Designing a nanobody against an XRE-family helix-turn-helix domain

Target, a DNA-binding transcriptional regulator (XRE-family HTH domain) from Tissierellia: MEKIKLGQTIKKYRIKKGITIRELSQTTSISTGFIGDIEANRSRPSYENLVKLVQALDIPIEDIFTTNK

Starting nanobody, numbered sequentially along the chain: QWQLVESGGGLVQAGGSLRLSCTASGFTFSMDNAGWYRQTAGNEREWVAFILSETLLSYADSVKGRFTISRDNAKNTVYLQMNSLKPEDTAVYYCAALDLSTLSLSWGQGTPVTVSS

Folding the sequences together gives this model.
């Protein structure tokens, strides 16, 4: 079993896109608190919320499957 | 205990086709976040295809246009349709699934594919 770096990956692409958590919240309809928790690995997104984040941030799908190195 | 079970591998002539299947057993989570890797002897596992949704698909450059990933959520199964197979596609193919409840990637045992020239 290999752990993935989901929170770090989401934060990386949000910063790369140059948007705030608030702006991401507006685009995805995910609360700012929950986005913060996801990025800090305190919470896990549902499948639906993961899809919204990937689309909003243009995350390459292969990076979602990246394991911790 | 849950596991991923691959099937559909075997020996095929170059130019031929195979369809690989991967089914999750022993648990109820969806195969929404799944993909395929392959590995040849002495090399690292390399990714082949991933699916997150019907519109969020990604393929390695070496298989684009020849391989198609798909899923059947009712059967909790992910497929890899491999067309126009080449000898360099010879590898052990592994299914991988992302479990969002644990943020972990789980692997199947692999299914060998041999493409003869």
């Amino acid at each position: 079993m290999e752990k993935i770096k989901l929170g770090q990956t989401i934060k990386k692409y949000r910063i790369k896109k140059g948007i705030t958590i608030r702006e991401l919240s507006q685009t995805t309809s995910i609360s700012t608190g929950f986005i913060g928790d996801i990025e800090a690995n305190r919470s896990r997104p549902s499948y639906e919320n993961l899809v919204k984040l990937v689309q909003a941030l243009d995350i390459p799908i292969e990076d979602i499957f990246t394991t911790n190195k | 205990q849950w596991q991923l079970v691959e099937s559909g591998g075997g020996l095929v002539q170059a130019g031929g086709s195979l369809r690989l299947s991967c089914t999750a057993s022993g648990f109820t989570f969806s195969m929404d976040n799944a993909g395929w890797y392959r590995q040849t002897a002495g090399n690292e596992r390399e990714w082949v295809a991933f699916i997150l949704s019907e519109t969020l698909l990604s393929y390695a450059d070496s298989v684009k246009g020849r391989f198609t990933i798909s899923r059947d959520n009712a059967k909790n199964t992910v497929y890899l349709q491999m067309n126009s197979l080449k000898p360099e596609d010879t590898a052990v193919y592994y299914c991988a699934a992302l479990d969002l409840s644990t943020l972990s990637l789980s692997w199947g045992q692999g299914t060998p594919v041999t493409v003869s020239s």

All structures and binding outcomes described here were computed, not measured.

Mutant 1. Changing serine 58 to alanine in CDR2 and leucine 103 to glutamate in CDR3 improved the modelled interface. Position 58 traded a hydrogen bond to target Glu62 for nonpolar contact with Ile61. Glu103 kept the backbone pairing with target Ile4 and added a salt bridge to Arg44, whose charge leucine could not complement. Either mutation may have helped, and this mutant became the parent.

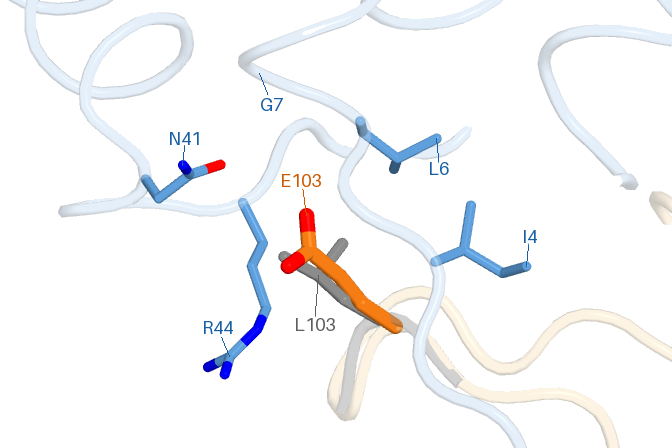
Leucine 103 (gray) to glutamate (orange), with target residues including Ile4, Leu6 and Arg44 in blue. Dashes in these pictures mark polar contacts in a single prediction; the discussion ignores those that don't recur across predictions.

Mutant 2. With asparagine 33 to valine in CDR1 and phenylalanine 50 to methionine in CDR2, the nanobody was expected to be a stronger binder. Val33 reached target Ile64 as well as Phe65, while Met50 still lay against Ile61, Glu62 and Phe65. The binder's Tyr37 and Ala96 also settled against target Phe65, suggesting a better-fitting hydrophobic pocket around that ring. Both mutations were carried forward.

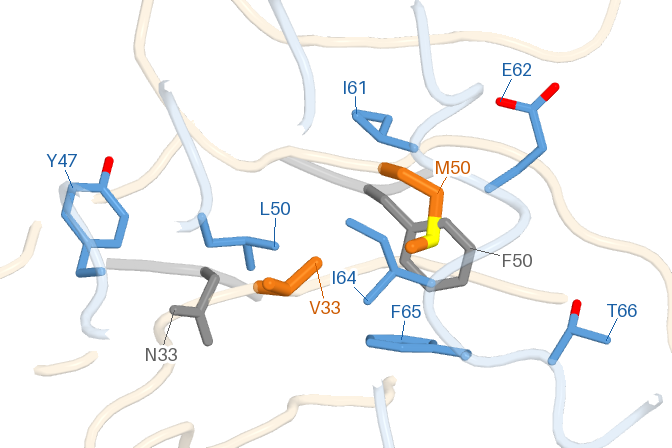
Asparagine 33 to valine and phenylalanine 50 to methionine, near target Ile61, Ile64 and Phe65.

Mutant 3. The modelled interface deteriorated after two CDR3 mutations, alanine 97 to valine and leucine 105 to arginine. Position 97 still only grazed target Phe65, and Arg105 added a salt bridge to target Glu2. However, Val33 left target Ile64 and Tyr37 left target Phe65, losses that may have outweighed the new charge pair.

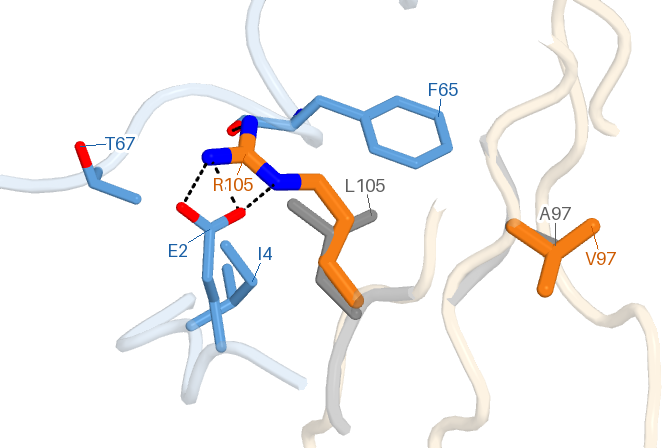
Alanine 97 to valine and leucine 105 to arginine, near target Glu2, Ile4 and Phe65.

Mutant 4. In CDR2, methionine 50 to phenylalanine plus alanine 58 to lysine was expected to give a weaker binder. Lys58 exchanged contact with target Ile61 for a salt bridge to Glu62. Phe50 kept methionine's partners, but the binder's Tyr37 and Leu98 both separated from target Phe65, perhaps because the rigid ring crowded that pocket.

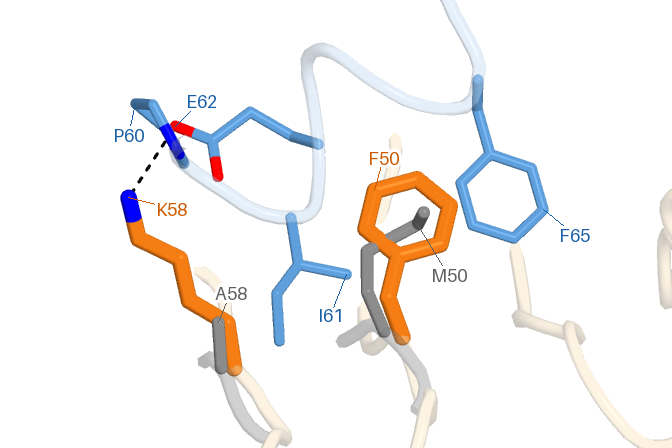
Methionine 50 to phenylalanine and alanine 58 to lysine, beside target Ile61, Glu62 and Phe65.

Mutant 5. Alanine 97 to methionine and leucine 100 to threonine, both in CDR3, made the modelled interface deteriorate. Met97 found no lasting partner. Leu100 had covered target Tyr47 and Leu50, whereas the shorter, more polar threonine touched Leu6 instead, probably leaving that hydrophobic patch less buried.

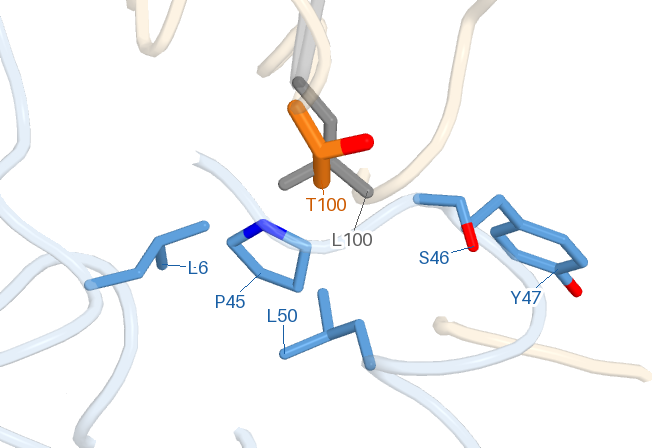
Leucine 100 to threonine, with target Leu6, Tyr47 and Leu50.

Mutant 6. Methionine 50 to tyrosine was paired with leucine 56 to histidine in CDR2, and a much weaker binder was expected. His56 kept target Gln55 but lost the nonpolar Val51. Although Tyr50 retained methionine's contacts, the surrounding binder residues covered less of target Ile61 and Phe65.

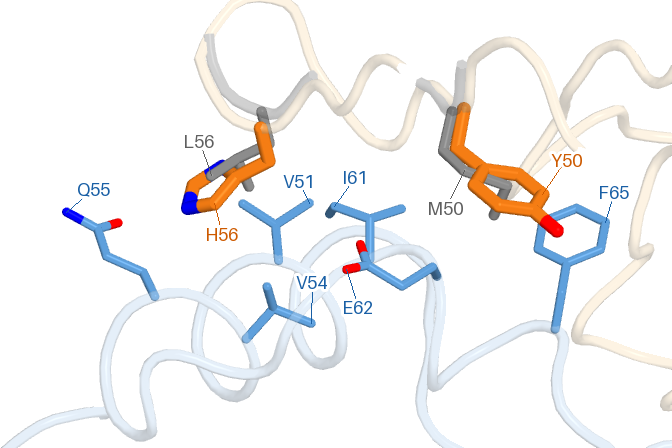
Methionine 50 to tyrosine and leucine 56 to histidine, near target Val51, Gln55, Ile61 and Phe65.

Mutant 7. On changing aspartate 32 to asparagine in CDR1 and methionine 50 to phenylalanine, the modelled interface deteriorated sharply. Asp32 had rested against target Tyr47, which asparagine scarcely reached. Phe50 had the same partners as methionine, yet Val33 and Tyr37 lost their respective holds on target Ile64 and Phe65. Loosening two patches at once may explain the large effect.

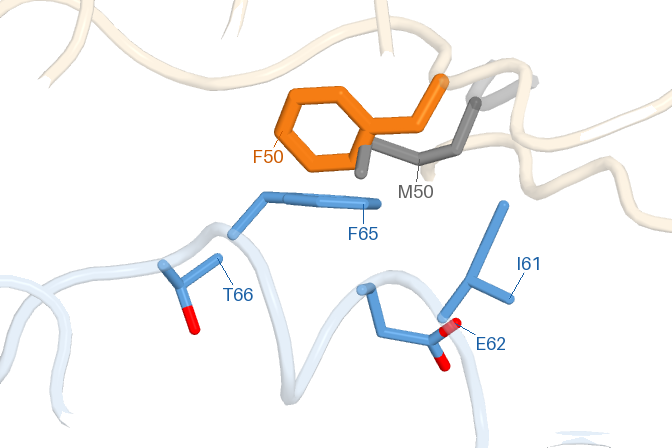
Methionine 50 to phenylalanine, with target Ile61, Glu62, Phe65 and Thr66.

Mutant 8. The CDR3 pair of alanine 96 to valine and threonine 102 to aspartate was expected to yield a weaker binder. Val96 still touched target Phe65, and Asp102 added a salt bridge to target Lys3 while keeping its backbone hydrogen bond. These contacts did not explain the decline.

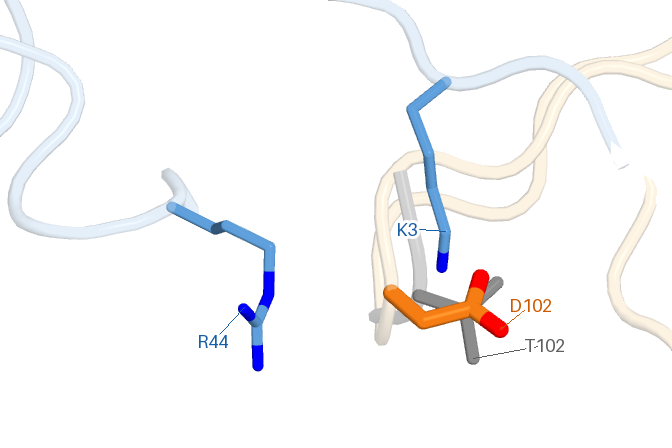
Threonine 102 to aspartate, beside target Lys3 and Arg44.

Mutant 9. Carrying aspartate 32 to arginine in CDR1 and leucine 98 to aspartate in CDR3, this mutant was expected to be a far weaker binder. In the parent, Asp32 met target Tyr47, and Leu98 lay against target Ile4 and Phe65. The mutant could not be placed reliably, so its contacts were unknown. Burying a carboxylate among nonpolar groups would plausibly be costly, though the charge reversal at 32 may also have mattered.

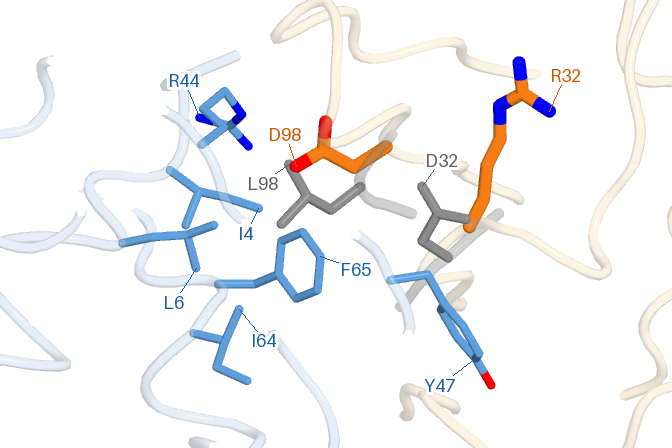
Aspartate 32 to arginine and leucine 98 to aspartate, with target Ile4, Tyr47 and Phe65.

Mutant 10. When methionine 50 to phenylalanine accompanied serine 101 to aspartate in CDR3, the modelled interface deteriorated. Position 101 kept its backbone hydrogen bond to target Arg44. With Phe50 present, Val33 again lost target Ile64 and Tyr37 lost target Phe65, consistent with a ring that disturbed its neighbours.

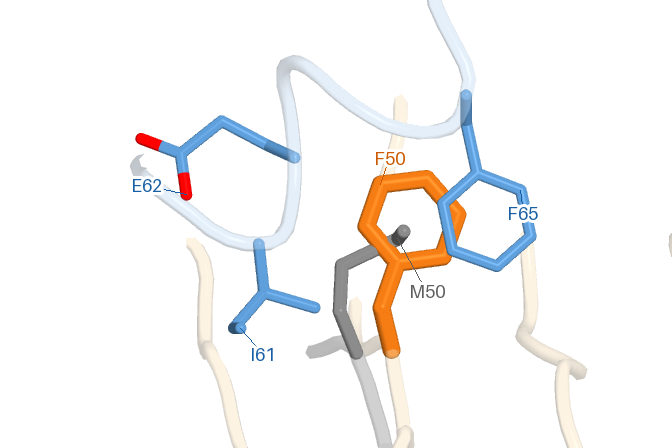
Methionine 50 to phenylalanine, against target Ile61, Glu62 and Phe65.

Mutant 11. Methionine 50 to tryptophan, combined with leucine 100 to isoleucine, was expected to make a weaker binder. Ile100 retained target Tyr47 and Leu50 and added Pro45. Trp50 gained a hydrogen bond to target Glu62 but gave up Phe65, making the bulky indole the likelier cause.

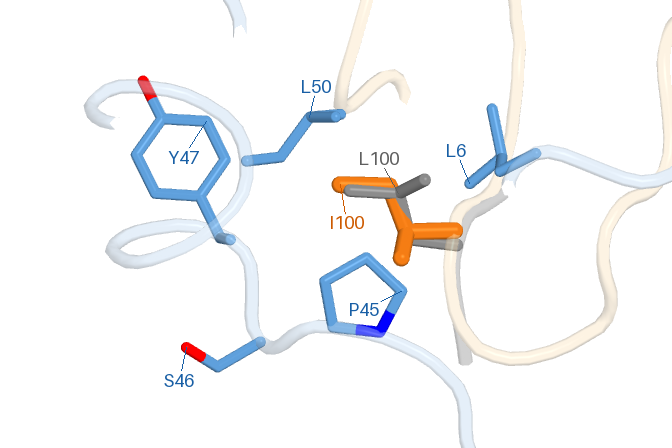
Leucine 100 to isoleucine, near target Pro45, Tyr47 and Leu50.

Mutant 12. After alanine 58 to histidine and glutamate 103 to tyrosine, the modelled interface deteriorated greatly. His58 left target Ile61 for a hydrogen bond to Glu62. Tyr103 lay against target Leu6, Arg44 and Pro45, but lacked the parent's salt bridge to Lys5 and backbone pairing with Ile4. Thr102 also lost its bond to target Lys3, suggesting that CDR3 had loosened from the target strand.

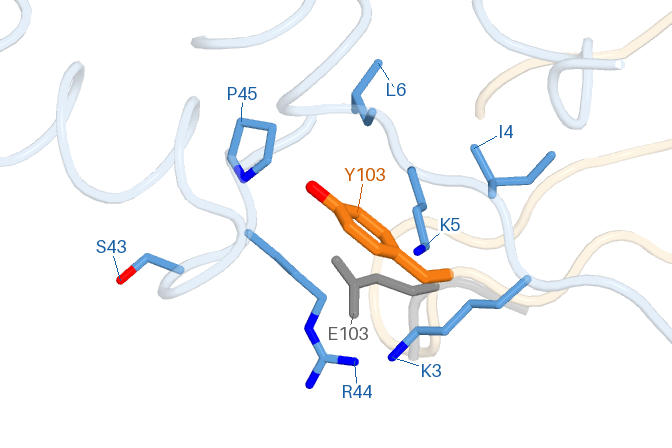
Glutamate 103 to tyrosine, among target Ile4, Lys5, Leu6 and Arg44.

Mutant 13. Leucine 56 to valine came with leucine 105 to arginine, and a weaker binder was expected. The shorter Val56 no longer reached target Val51. As in mutant 3, Arg105 formed a salt bridge to target Glu2 and a hydrogen bond to the Phe65 backbone, possibly at the expense of the binder's Tyr37, which again lost contact with that residue.

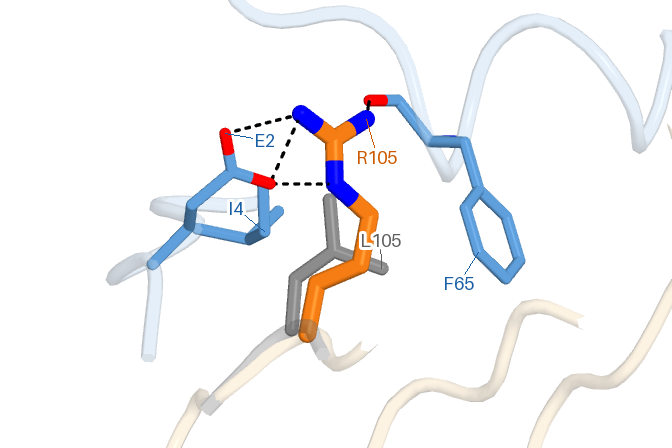
Leucine 105 to arginine, beside target Glu2, Ile4 and Phe65.

Mutant 14. Valine 33 to threonine in CDR1 and leucine 52 to methionine in CDR2 caused a large deterioration of the modelled interface. The more polar Thr33 touched target Tyr47 in place of Ile64. Met52 remained among hydrophobic partners, but both its backbone and framework Arg71 lost hydrogen bonds to target Tyr47. A new bond from the binder's Leu98 apparently did not compensate.

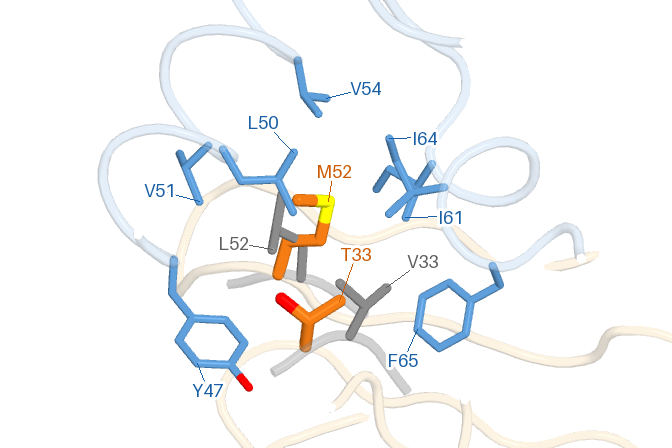
Valine 33 to threonine and leucine 52 to methionine, with target Tyr47, Val51, Ile61 and Ile64.

Mutant 15. With leucine 56 to isoleucine and leucine 57 to arginine in CDR2, the modelled interface improved. Ile56 kept target Gln55 and exchanged Val51 for Val54 and Ile61, so its branching may have suited that nonpolar surface better. Position 57 stayed at the fringe of target Ile61, although a contribution from arginine could not be excluded. This mutant became the parent.

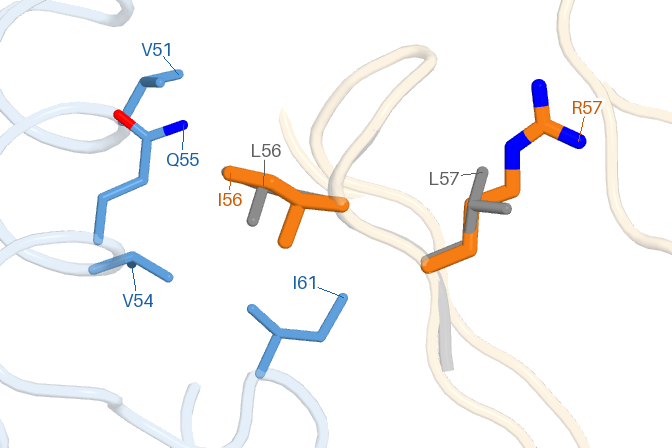
Leucine 56 to isoleucine and leucine 57 to arginine, near target Val51, Val54, Gln55 and Ile61.

Mutant 16. Glycine 35 to phenylalanine in CDR1, together with isoleucine 56 to leucine, was expected to give a much weaker binder. Phe35 pressed against target Phe65, which glycine had hardly touched, and Leu56 lost target Ile61. The nanobody shifted, and its Val33, Tyr37 and Trp47 all lost contacts, probably because the added ring had too little room.

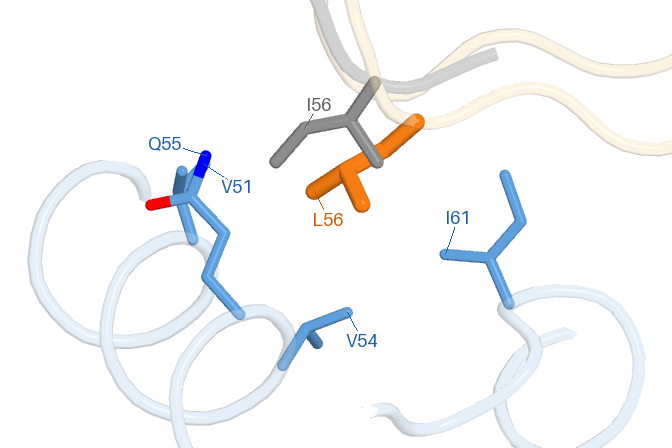
Isoleucine 56 to leucine, with target Val54, Gln55 and Ile61.

Mutant 17. Glutamate 103 to leucine and serine 104 to leucine in CDR3 left the modelled interface about as good as before, and the parent was retained. The salt bridge to target Lys5 and hydrogen bonds to Lys3 disappeared, but backbone pairing with Ile4 survived. New packing against target Lys3 and Leu6 may have offset the losses.

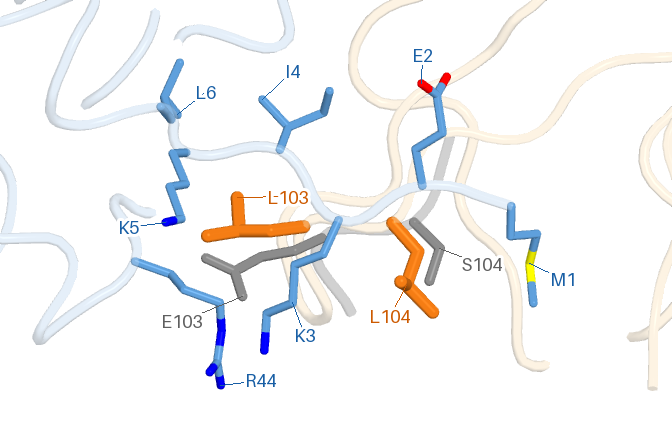
Glutamate 103 to leucine and serine 104 to leucine, along target Met1 to Leu6 and near Arg44.

Mutant 18. Valine 33 to phenylalanine was combined with methionine 50 to tyrosine, and the modelled interface deteriorated severely. Phe33 added contacts with target Tyr47, Leu50 and Val51, while Tyr50 kept methionine's partners. Yet the binder's Tyr37 and Trp47 lost their packing, and Leu52 lost its hydrogen bond to target Tyr47, suggesting an overfilled interface.

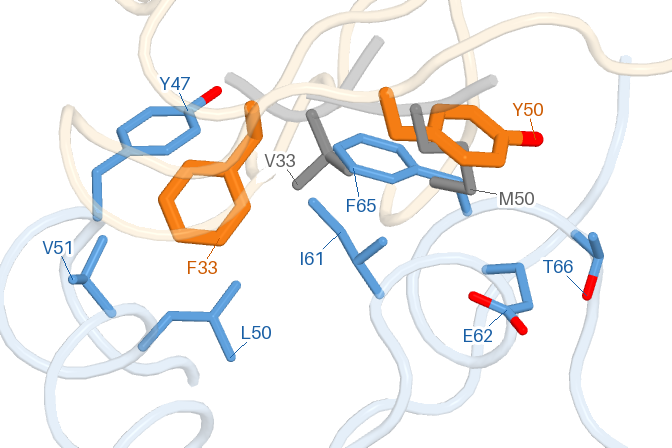
Valine 33 to phenylalanine and methionine 50 to tyrosine, among target Tyr47, Leu50, Ile61 and Phe65.

The best design was mutant 15, which was expected to be a much stronger binder than the starting nanobody. It carried the new residues Val33, Met50, Ile56, Arg57, Ala58 and Glu103.

Final sequence: QWQLVESGGGLVQAGGSLRLSCTASGFTFSMDVAGWYRQTAGNEREWVAMILSETIRAYADSVKGRFTISRDNAKNTVYLQMNSLKPEDTAVYYCAALDLSTESLSWGQGTPVTVSS

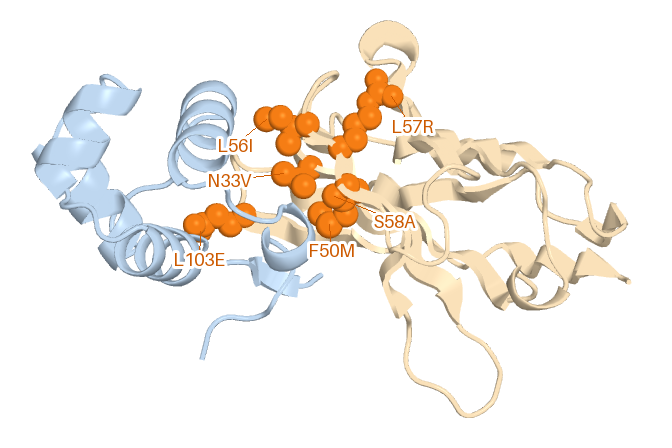
The final complex, with the target pale blue, the binder pale orange and side chains that differ from the start as orange spheres.

For this target, the predictions favored closely fitted, mostly aliphatic side chains. Binder Val33, Met50, Ala96 and Leu98 joined framework Tyr37 around target Phe65, while binder Leu52, Ile56 and the small Ala58 covered the helical surface around target Ile61. Target Tyr47 was held by packing from binder Asp32 and Leu100 and by hydrogen bonds from Arg71 and the Leu52 backbone. In CDR3, positions 103 and 105 paired through their backbones with target Ile4 and Glu2. Glutamate or leucine suited 103, and leucine appeared preferable to arginine at 105.

Because mutations came in pairs, these individual preferences remained inferences. The predictions disfavored designs with aromatic rings at binder positions 33, 35, 50 or 103, larger polar residues at 58, or polar replacements for Leu98 and Leu100. Extra salt bridges were no guarantee of improvement, particularly when the packing around target Phe65 loosened.